The problem at this site is to cover exposed hydrophobic side chains on a small β-sheet and its loops while accommodating the polar and charged groups right beside them. The target is a leucine-rich repeat domain-containing protein from Chamaesiphon polymorphus, and the binder is a nanobody. All structures and binding effects here are predictions, not measurements.

Target: MINLTFLSLSENQIVEIEPLAGLDKLTFLGLRKNRIGNIKPLARLSNLVNLDLEGNSFAKQPCPLVPENICSF

Starting nanobody: QVQLQESGGGLVQAGGSLRLSCATSTHTLSLYQMAWFRQAPGKEREFVAVLNPGSGSTDYANSVKNRFTISRDNAKNTVYLQMNSLKPEDTAVYYCAALRVSFTSGTLPYTLNWGQGTQVTVSS

The predicted pose of the binder on its target:
């Protein structure tokens, strides 16, 4: 099991993020400037305090986490 | 493999400033995502700041935004955390971390190294 507490994959041309859905120890996840279309796989990452999604140019989606200010679009 | 050594901690009055340094053993610092975490007594280690590889963009925990700045000096192989407007709740051991990952379909190989920490104490 991966126990990472922070991860940035910014600027990597990523489309599919299902492999990240099990990283439930993350407190920071950076996905800036990728090509992500669906962020629902991140809904179980309940330890996140920052989720950076800026620059993905996807259709407007609600932040999958609470409080909403965890997400940056 | 990457060795990290924090320095610059100490005792400071509320409202004051400190700059932490994280000396690294790598000559390719820009390939790493570098982060600061902190741990107060009896609490879990919490995210403070991260500096992304390549472009060097940054992210911060909400509790430190606009007060803390993470930066790097590639020529000195060193990462910094400038801490301004310090509060007693910033009291903690501060840890530097270096993470290098490769994202491929279905796998996430990585190396993660932590420093030994430096104590910051903010008196009221």
């Amino acid at each position: 099991m991966i126990n990472l507490t922070f991860l940035s994959l910014s600027e990597n041309q990523i489309v599919e993020i299902e492999p990240l859905a099990g990283l439930d120890k993350l407190t920071f996840l950076g996905l800036r400037k990728n090509r992500i279309g669906n962020i629902k796989p991140l809904a179980r990452l309940s330890n996140l305090v920052n989720l950076d999604l800026e620059g993905n140019s996807f259709a407007k989606q609600p932040c999958p986490l609470v409080p909403e200010n965890i997400c940056s679009f | 493999q990457v060795q990290l050594q924090e320095s610059g901690g100490g005792l400071v009055q509320a409202g004051g400033s400190l700059r932490l340094s994280c000396a690294t053993s790598t000559h390719t610092l820009s390939l790493y995502q570098m982060a600061w975490f902190r741990q107060a007594p009896g609490k879990e280690r919490e995210f403070v700041a991260v500096l992304n590889p390549g472009s060097g963009s940054t992210d911060y925990a909400n509790s430190v935004k606009n007060r803390f700045t993470i930066s790097r000096d590639n020529a000195k192989n060193t990462v910094y955390l400038q801490m301004n407007s310090l509060k007693p709740e910033d009291t903690a051991v501060y840890y530097c971390a270096a993470l290098r990952v490769s994202f491929t379909s279905g796998t996430l190989p990585y190396t993660l190294n932590w420093g030994q920490g430096t104590q910051v104490t903010v008196s009221s």

Numbering is sequential along each chain, with no antibody scheme. Initially, binder A35, F37, V50, A97, L99 and L112 surround target F6, while binder F47, V50 and D59 meet target F28. CDR3 reaches target L4, L7, L9 and I14, and binder Q33, N52 and S55 hydrogen-bond to target S8 or E11. Each candidate mutates the incumbent, the best design so far.

## Candidate 1: positions 55 and 59

With S55R and D59L in place, the binder appears to underperform the incumbent badly. In CDR2, S55 hydrogen-bonds to target E11, and D59 lies against target F28 and the like-charged D52. Arginine near a glutamate and one less acid near an aspartate sound sensible, but the model finds no reliable pose, leaving the cause unexplained.

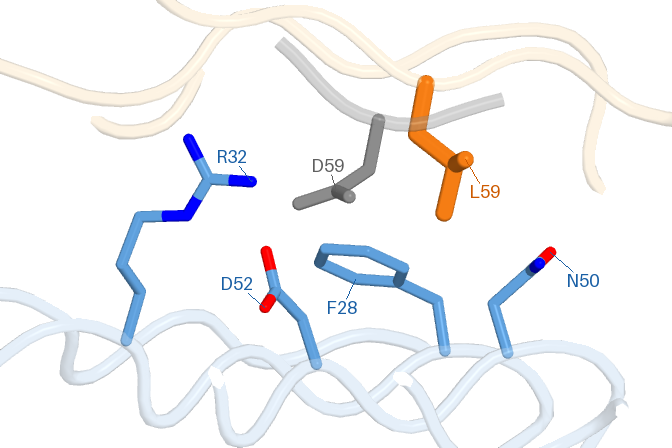
D59L near target F28, R32, N50 and D52, with the old side chain gray, the new one orange and target residues blue. These views use one predicted model apiece and draw its polar contacts as dashes; the text goes by what most predictions agree on, which may be fewer bonds.

## Candidate 2: positions 103 and 108

The F103I/L108W variant, modelled with the target, is seemingly a stronger binder. In CDR3, L108 only grazes a cluster of target leucines, whereas W108 rests against target M1, L9 and L20. Binder I103 keeps target L9 and trades I14 for N12. Elsewhere, binder S57 gains target R32 and binder V101 loosens from target L7. The larger ring plausibly covers hydrophobic surface better, though neither mutation is isolated. Both carry forward.

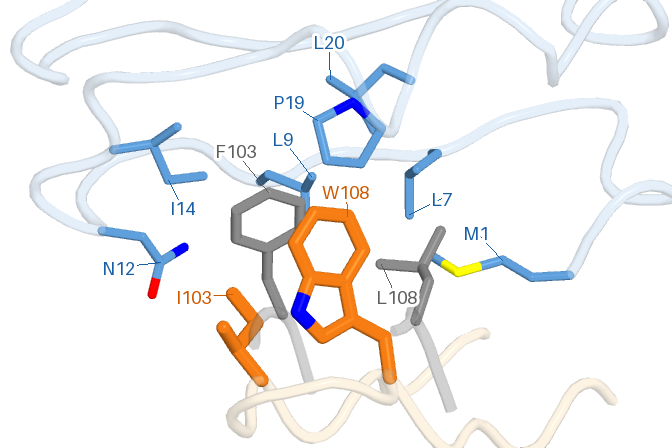
L108W and F103I among target M1, L7, L9, N12, I14, P19 and L20.

## Candidate 3: positions 55 and 110

With S55N and Y110G, the binder likely ranks far below the incumbent. Asparagine could still hydrogen-bond to target E11, as serine does, but glycine removes the CDR3 ring covering target M1 and L4. That makes Y110G the likelier culprit, although no dependable complex emerges to check.

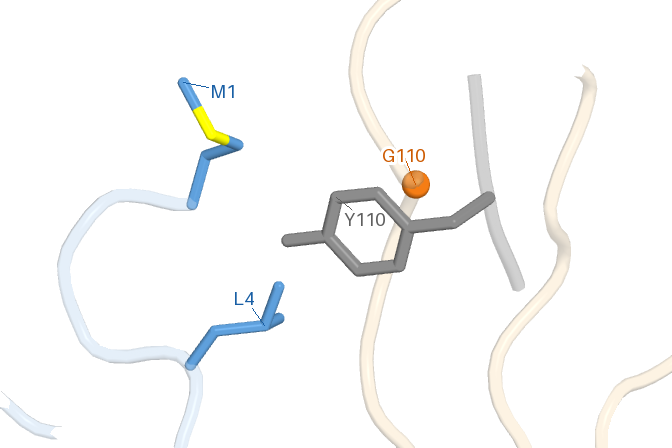
Y110G beside target M1 and L4.

## Candidate 4: positions 57 and 99

If S57A and L99Y are made, the binder is predicted to bind much worse. Binder S57 touches target R32, while L99, at the base of CDR3, nestles among target L4, F6 and L7. The variant's placement is uncertain, but tyrosine may fit poorly in a space that suits leucine.

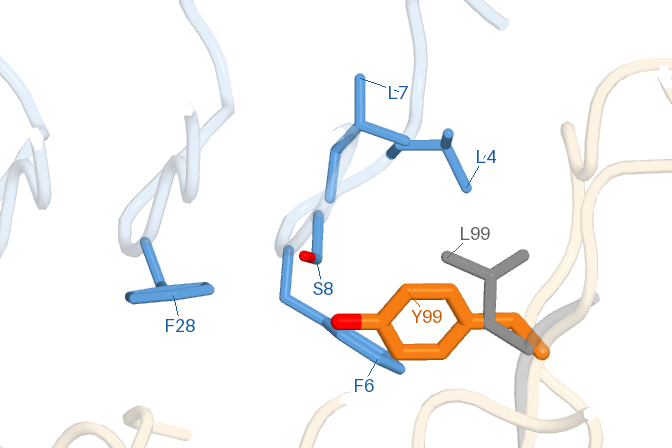
L99Y laid onto the earlier pose, with target L4, F6, L7, S8 and F28.

## Candidate 5: positions 110 and 112

Y110I and L112W together yield a far looser binder in the model. Isoleucine replaces the flat ring over target M1 and L4, and tryptophan adds bulk where binder L112 meets target F6. Either could spoil the fit despite being hydrophobic, and there is no trustworthy pose to tell them apart.

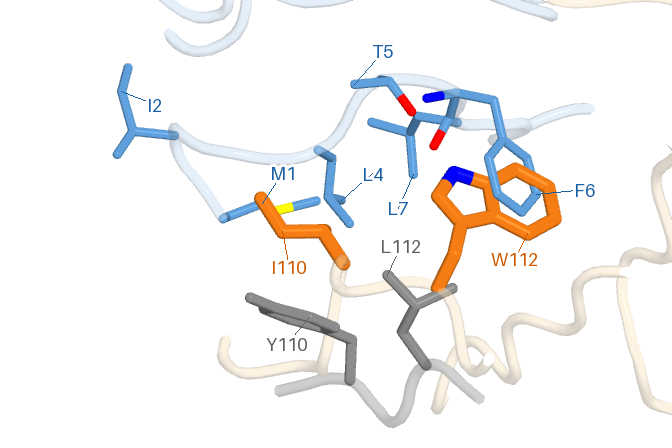
Y110I and L112W laid onto the earlier pose, near target M1, I2, L4, T5, F6 and L7.

## Candidate 6: positions 52 and 99

With N52K and L99R, the binder appears to fall far short of the incumbent. Lysine replaces the CDR2 amide that hydrogen-bonds to target S8, and arginine brings charge to the site formed by target L4, F6 and L7. The model cannot place this variant convincingly, but burying an unpaired charge would be costly.

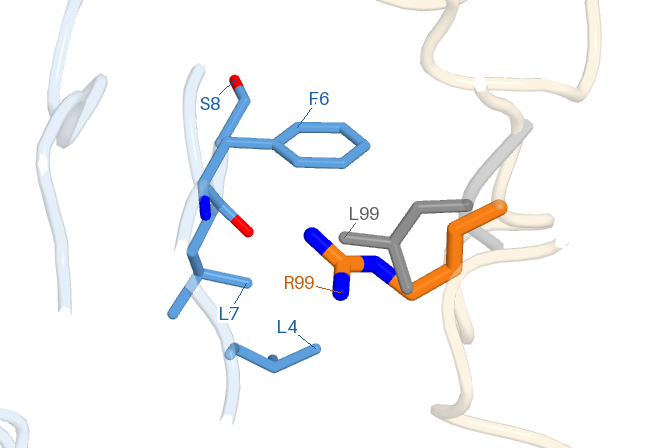
L99R laid onto the earlier pose, with target L4, F6, L7 and S8.

## Candidate 7: positions 57 and 101

The modelled S57P/V101A variant is seemingly a much weaker binder. Binder S57 contacts target R32, and V101 merely brushes target M1, L7 and L9. Such modest contacts hardly explain why no reliable pose appears. Proline may distort the CDR2 backbone, or the valine may support CDR3.

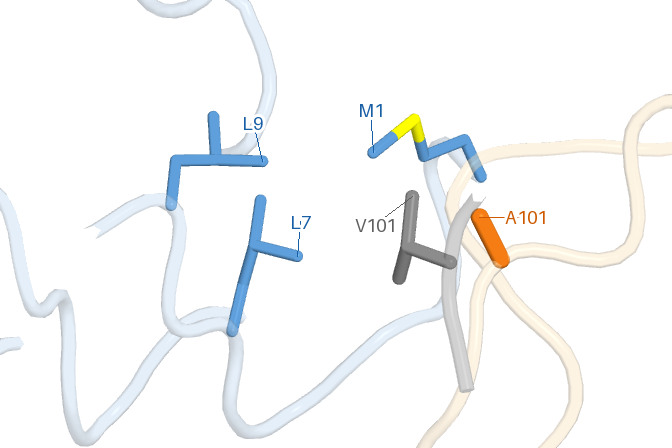
V101A near target M1, L7 and L9.

## Candidate 8: positions 99 and 110

With L99F and Y110K, the binder likely ranks far beneath the incumbent. Both original residues touch target L4, so this puts a rigid ring on one side of it and a charge in place of the ring on the other. With no settled pose, poor shape and lost hydrophobic cover are both possible explanations.

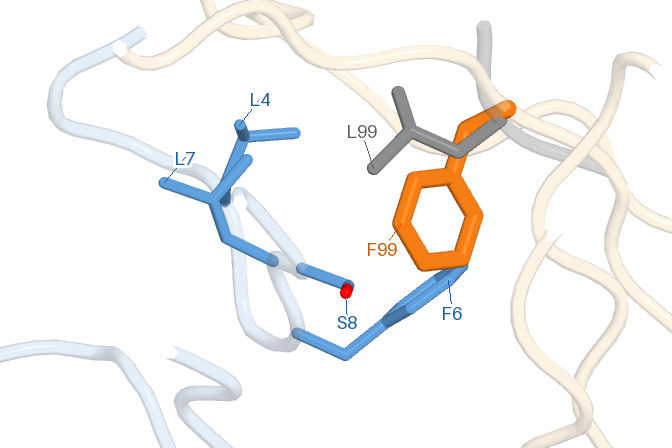
L99F laid onto the earlier pose, with target L4, F6, L7 and S8.

## Candidate 9: four CDR3 positions

If V101I, I103L, Y110R and L112F are made, the binder is expected to bind far worse. The first two are conservative swaps near target L9. The others put charge by target M1 and L4 and extra bulk against target F6. Those look riskier, but the model offers no credible complex to apportion blame.

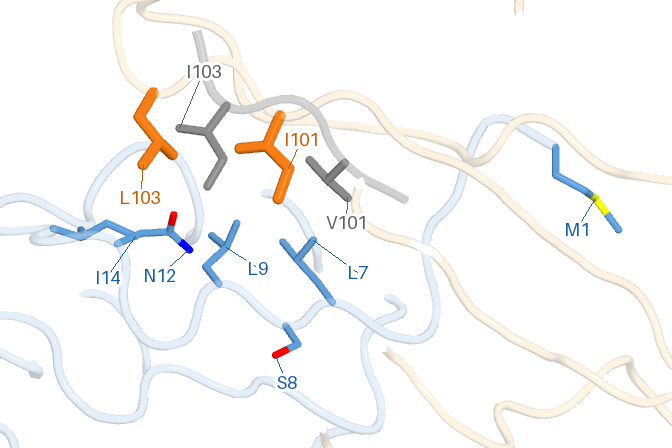
I103L and V101I near target M1, L7, S8, L9, N12 and I14.

## Candidate 10: positions 50 and 59

V50I and D59A yield a predicted binder about equivalent to the incumbent. In the incumbent, V50 touches target F28, and isoleucine reaches F6 as well. Binder A59 keeps target F28 and drops the unfavorable approach to target D52. These apparent gains bring no net benefit, so neither mutation is kept.

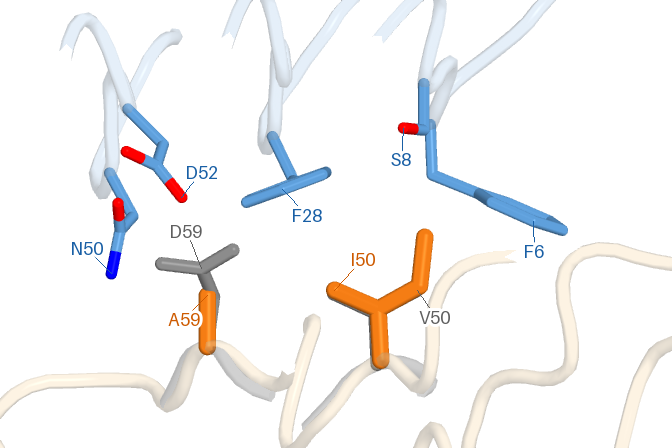
D59A and V50I facing target F6, S8, F28, N50 and D52.

## Candidate 11: positions 53 and 55

With P53G and S55N, the binder appears to outbind the incumbent. Where S55 bonds to target E11, N55 bonds to the backbone of both S10 and E11. Position 53 makes no steady contact either way, though glycine may let CDR2 resettle.

Binder V50 gains target F6 and S8, and binder S57 moves from target R32 to E11. Binder F37 leaves target T5, and N52 loses its original bond to target S8. Both mutations are kept, which strengthens the suspicion against Y110G in candidate 3.

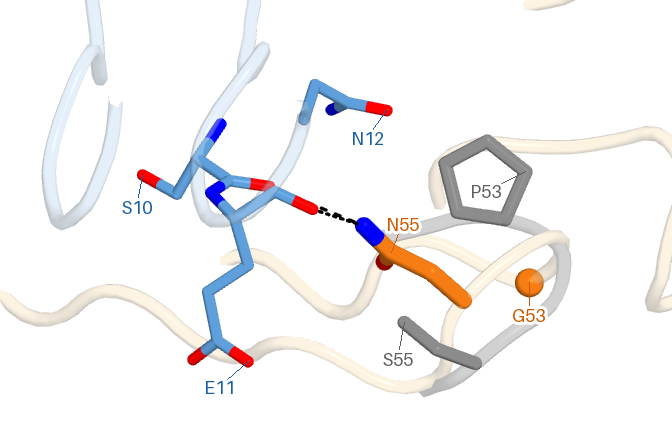
S55N and P53G by target S10, E11 and N12, with the old binder laid onto the new pose.

## Candidate 12: positions 104 and 110

The T104G/Y110G variant is seemingly a far weaker binder in the model. Binder Y110 now covers target L4 and hydrogen-bonds to the target N3 backbone, and glycine does neither. Position 104 has no steady contact before or after. The change seems to spread through CDR3: I103 loses target L9, while W108 gains L9 and leaves target P19.

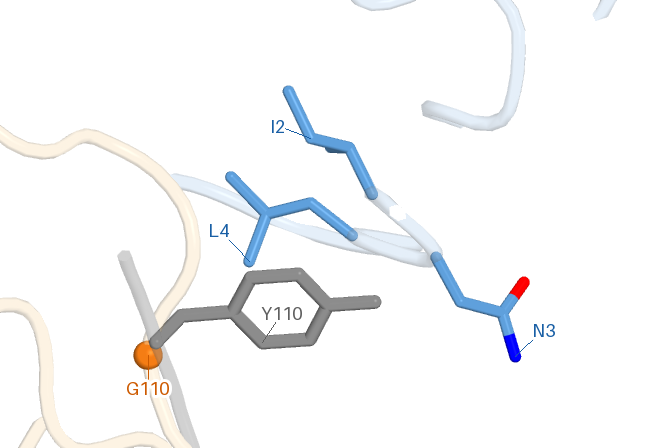
Y110G beside target I2, N3 and L4.

## Candidate 13: positions 28 and 110

With T28K and Y110G, the binder likely ranks far below the incumbent. Binder position 28, in CDR1, stays off the interface. G110 again gives up target N3 and L4, and binder I103 and W108 shift just as before. The same pattern with a different partner mutation points strongly to the missing tyrosine.

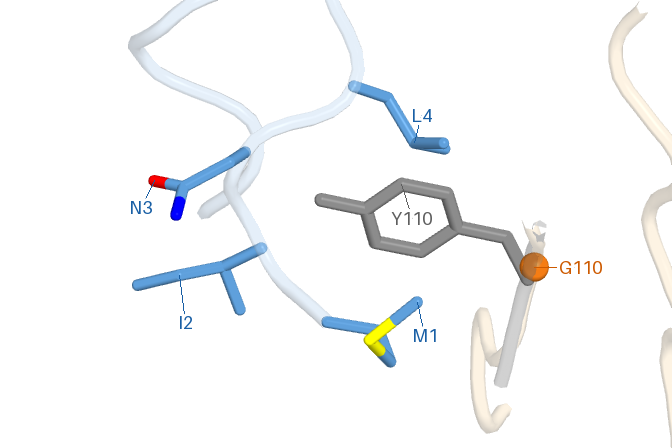
Y110G with target M1, I2, N3 and L4.

## Candidate 14: CDR2 and CDR3

If N52L, L99I, T107S and W108V are made, predicted binding is much worse. In the incumbent, W108 spans target I2, L7, P19, L20 and L23 and hydrogen-bonds to the P19 backbone, which valine cannot reproduce. Leucine likewise cannot make binder N52's bond to the target S8 backbone. Binder L99I moves a branch point beside target L4 and F6, while T107 only skims target I2. No reliable pose separates these effects.

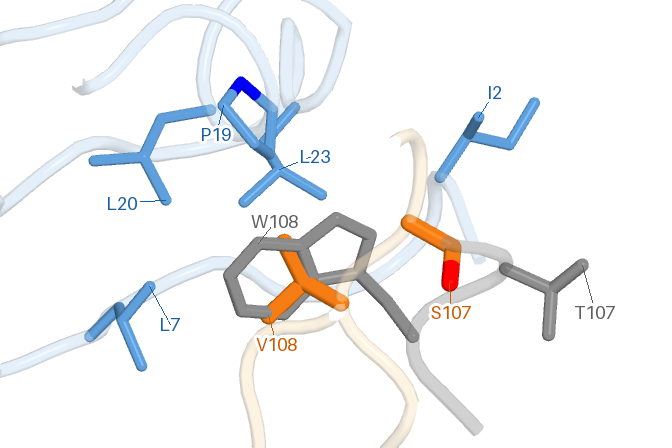
W108V and T107S near target I2, L7, P19, L20 and L23.

## Candidate 15: polar and aromatic swaps

N52L, S57I, W108Q and Y110F yield a much looser predicted binder. CDR2 becomes greasier beside target S8 and E11, while glutamine replaces the indole on the target's leucine patch. Phenylalanine keeps a ring for target L4 but lacks a hydroxyl for the N3 backbone. The pose is unresolved, and any of these mismatches could contribute.

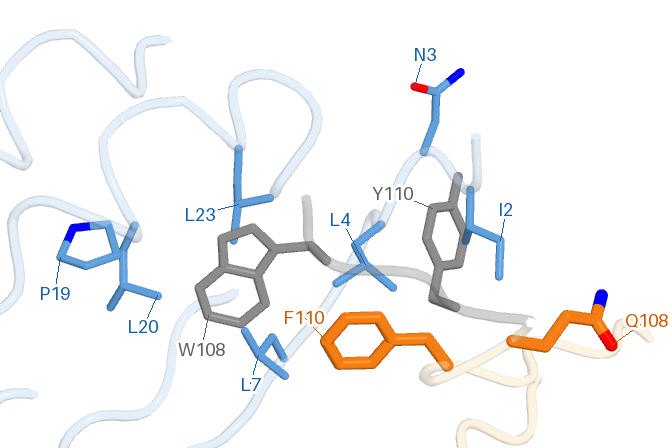
Y110F and W108Q near target I2, N3, L4, L7, P19, L20 and L23.

## Candidate 16: along CDR3

With I103F, T104G, P109S and Y110W, the binder appears to outbind the incumbent. W110 still covers target L4, adds contact with N3, and hydrogen-bonds to the backbone of I2 instead of N3. The restored F103 meets target P19, whereas I103 touches L9. Binder L99 and V101 both gain target L7.

Positions 104 and 109 stay off the interface but may alter the loop's shape. Better coverage by the larger rings is a plausible explanation, though the credit is shared. All four carry forward.

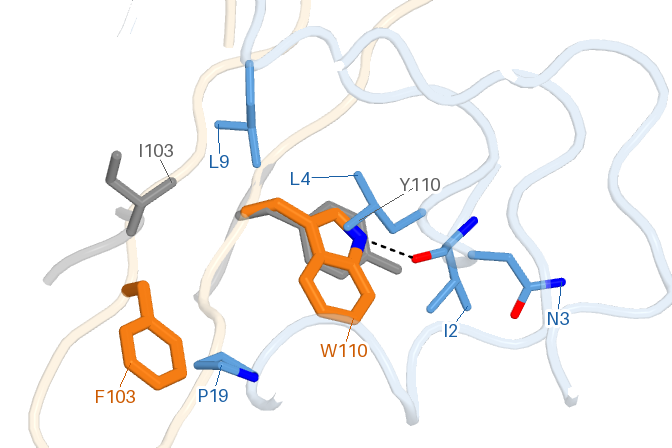
Y110W and I103F with target I2, N3, L4, L9 and P19.

## Candidate 17: positions 108 and 110

The modelled W108I/W110Y variant is seemingly a weaker binder. I108 retains only target L23, losing L7, L20 and P19, including the backbone bond, and binder F103 also leaves P19. Y110 stays well engaged, touching target I2, N3 and L4 and bonding to the backbone of the latter two. Binder N52 gains a bond to the target S8 backbone. The loss therefore probably comes from position 108, and the incumbent stays.

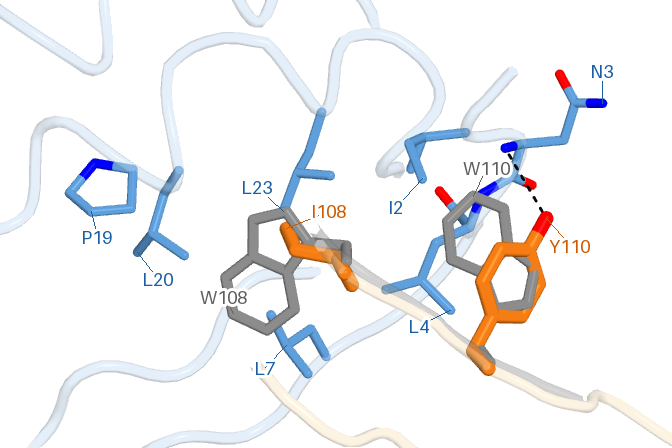
W110Y and W108I with target I2, N3, L4, L7, P19, L20 and L23.

## What this target wants

The best design is candidate 16, which carries P53G, S55N, T104G, L108W, P109S and Y110W relative to the start. It is predicted to bind far better than the starting nanobody, with a confidently modelled interface.

Final nanobody: QVQLQESGGGLVQAGGSLRLSCATSTHTLSLYQMAWFRQAPGKEREFVAVLNGGNGSTDYANSVKNRFTISRDNAKNTVYLQMNSLKPEDTAVYYCAALRVSFGSGTWSWTLNWGQGTQVTVSS

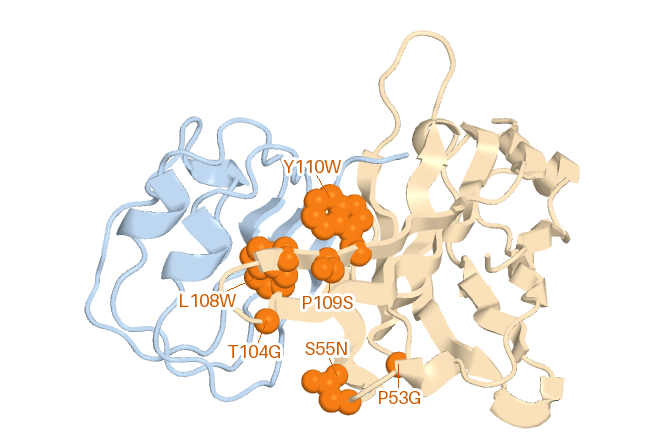
The final complex, with the target pale blue, the binder pale orange and side chains that differ from the start as orange spheres.

The predictions favor a hydrophobic core, with binder A35, F37, V50, A97, L99 and L112 around target F6, and binder F47 and V50 on target F28. Leucine looks safest at 99 and 112, although every replacement came with other mutations.

In CDR3, they favor large rings that also donate hydrogen bonds. Binder 108 suits tryptophan, covering target L7, P19, L20 and L23. Binder 110 suits tryptophan or tyrosine, covering target L4 and bonding to the nearby backbone.

At the polar edge, they favor neutral hydrogen-bonding side chains: binder Q33 for target S8, and N55, paired with G53, for the target S10 and E11 backbone. Binder D59 ends up bonding to target S8 and S10 and forming a salt bridge with R32, so its closeness to target D52 is not reason enough to remove it.

The clearest thing to avoid is glycine at 110. More tentatively, the predictions disfavor smaller side chains at 108, charge at 99 or 110, and aromatic bulk at 99 or 112.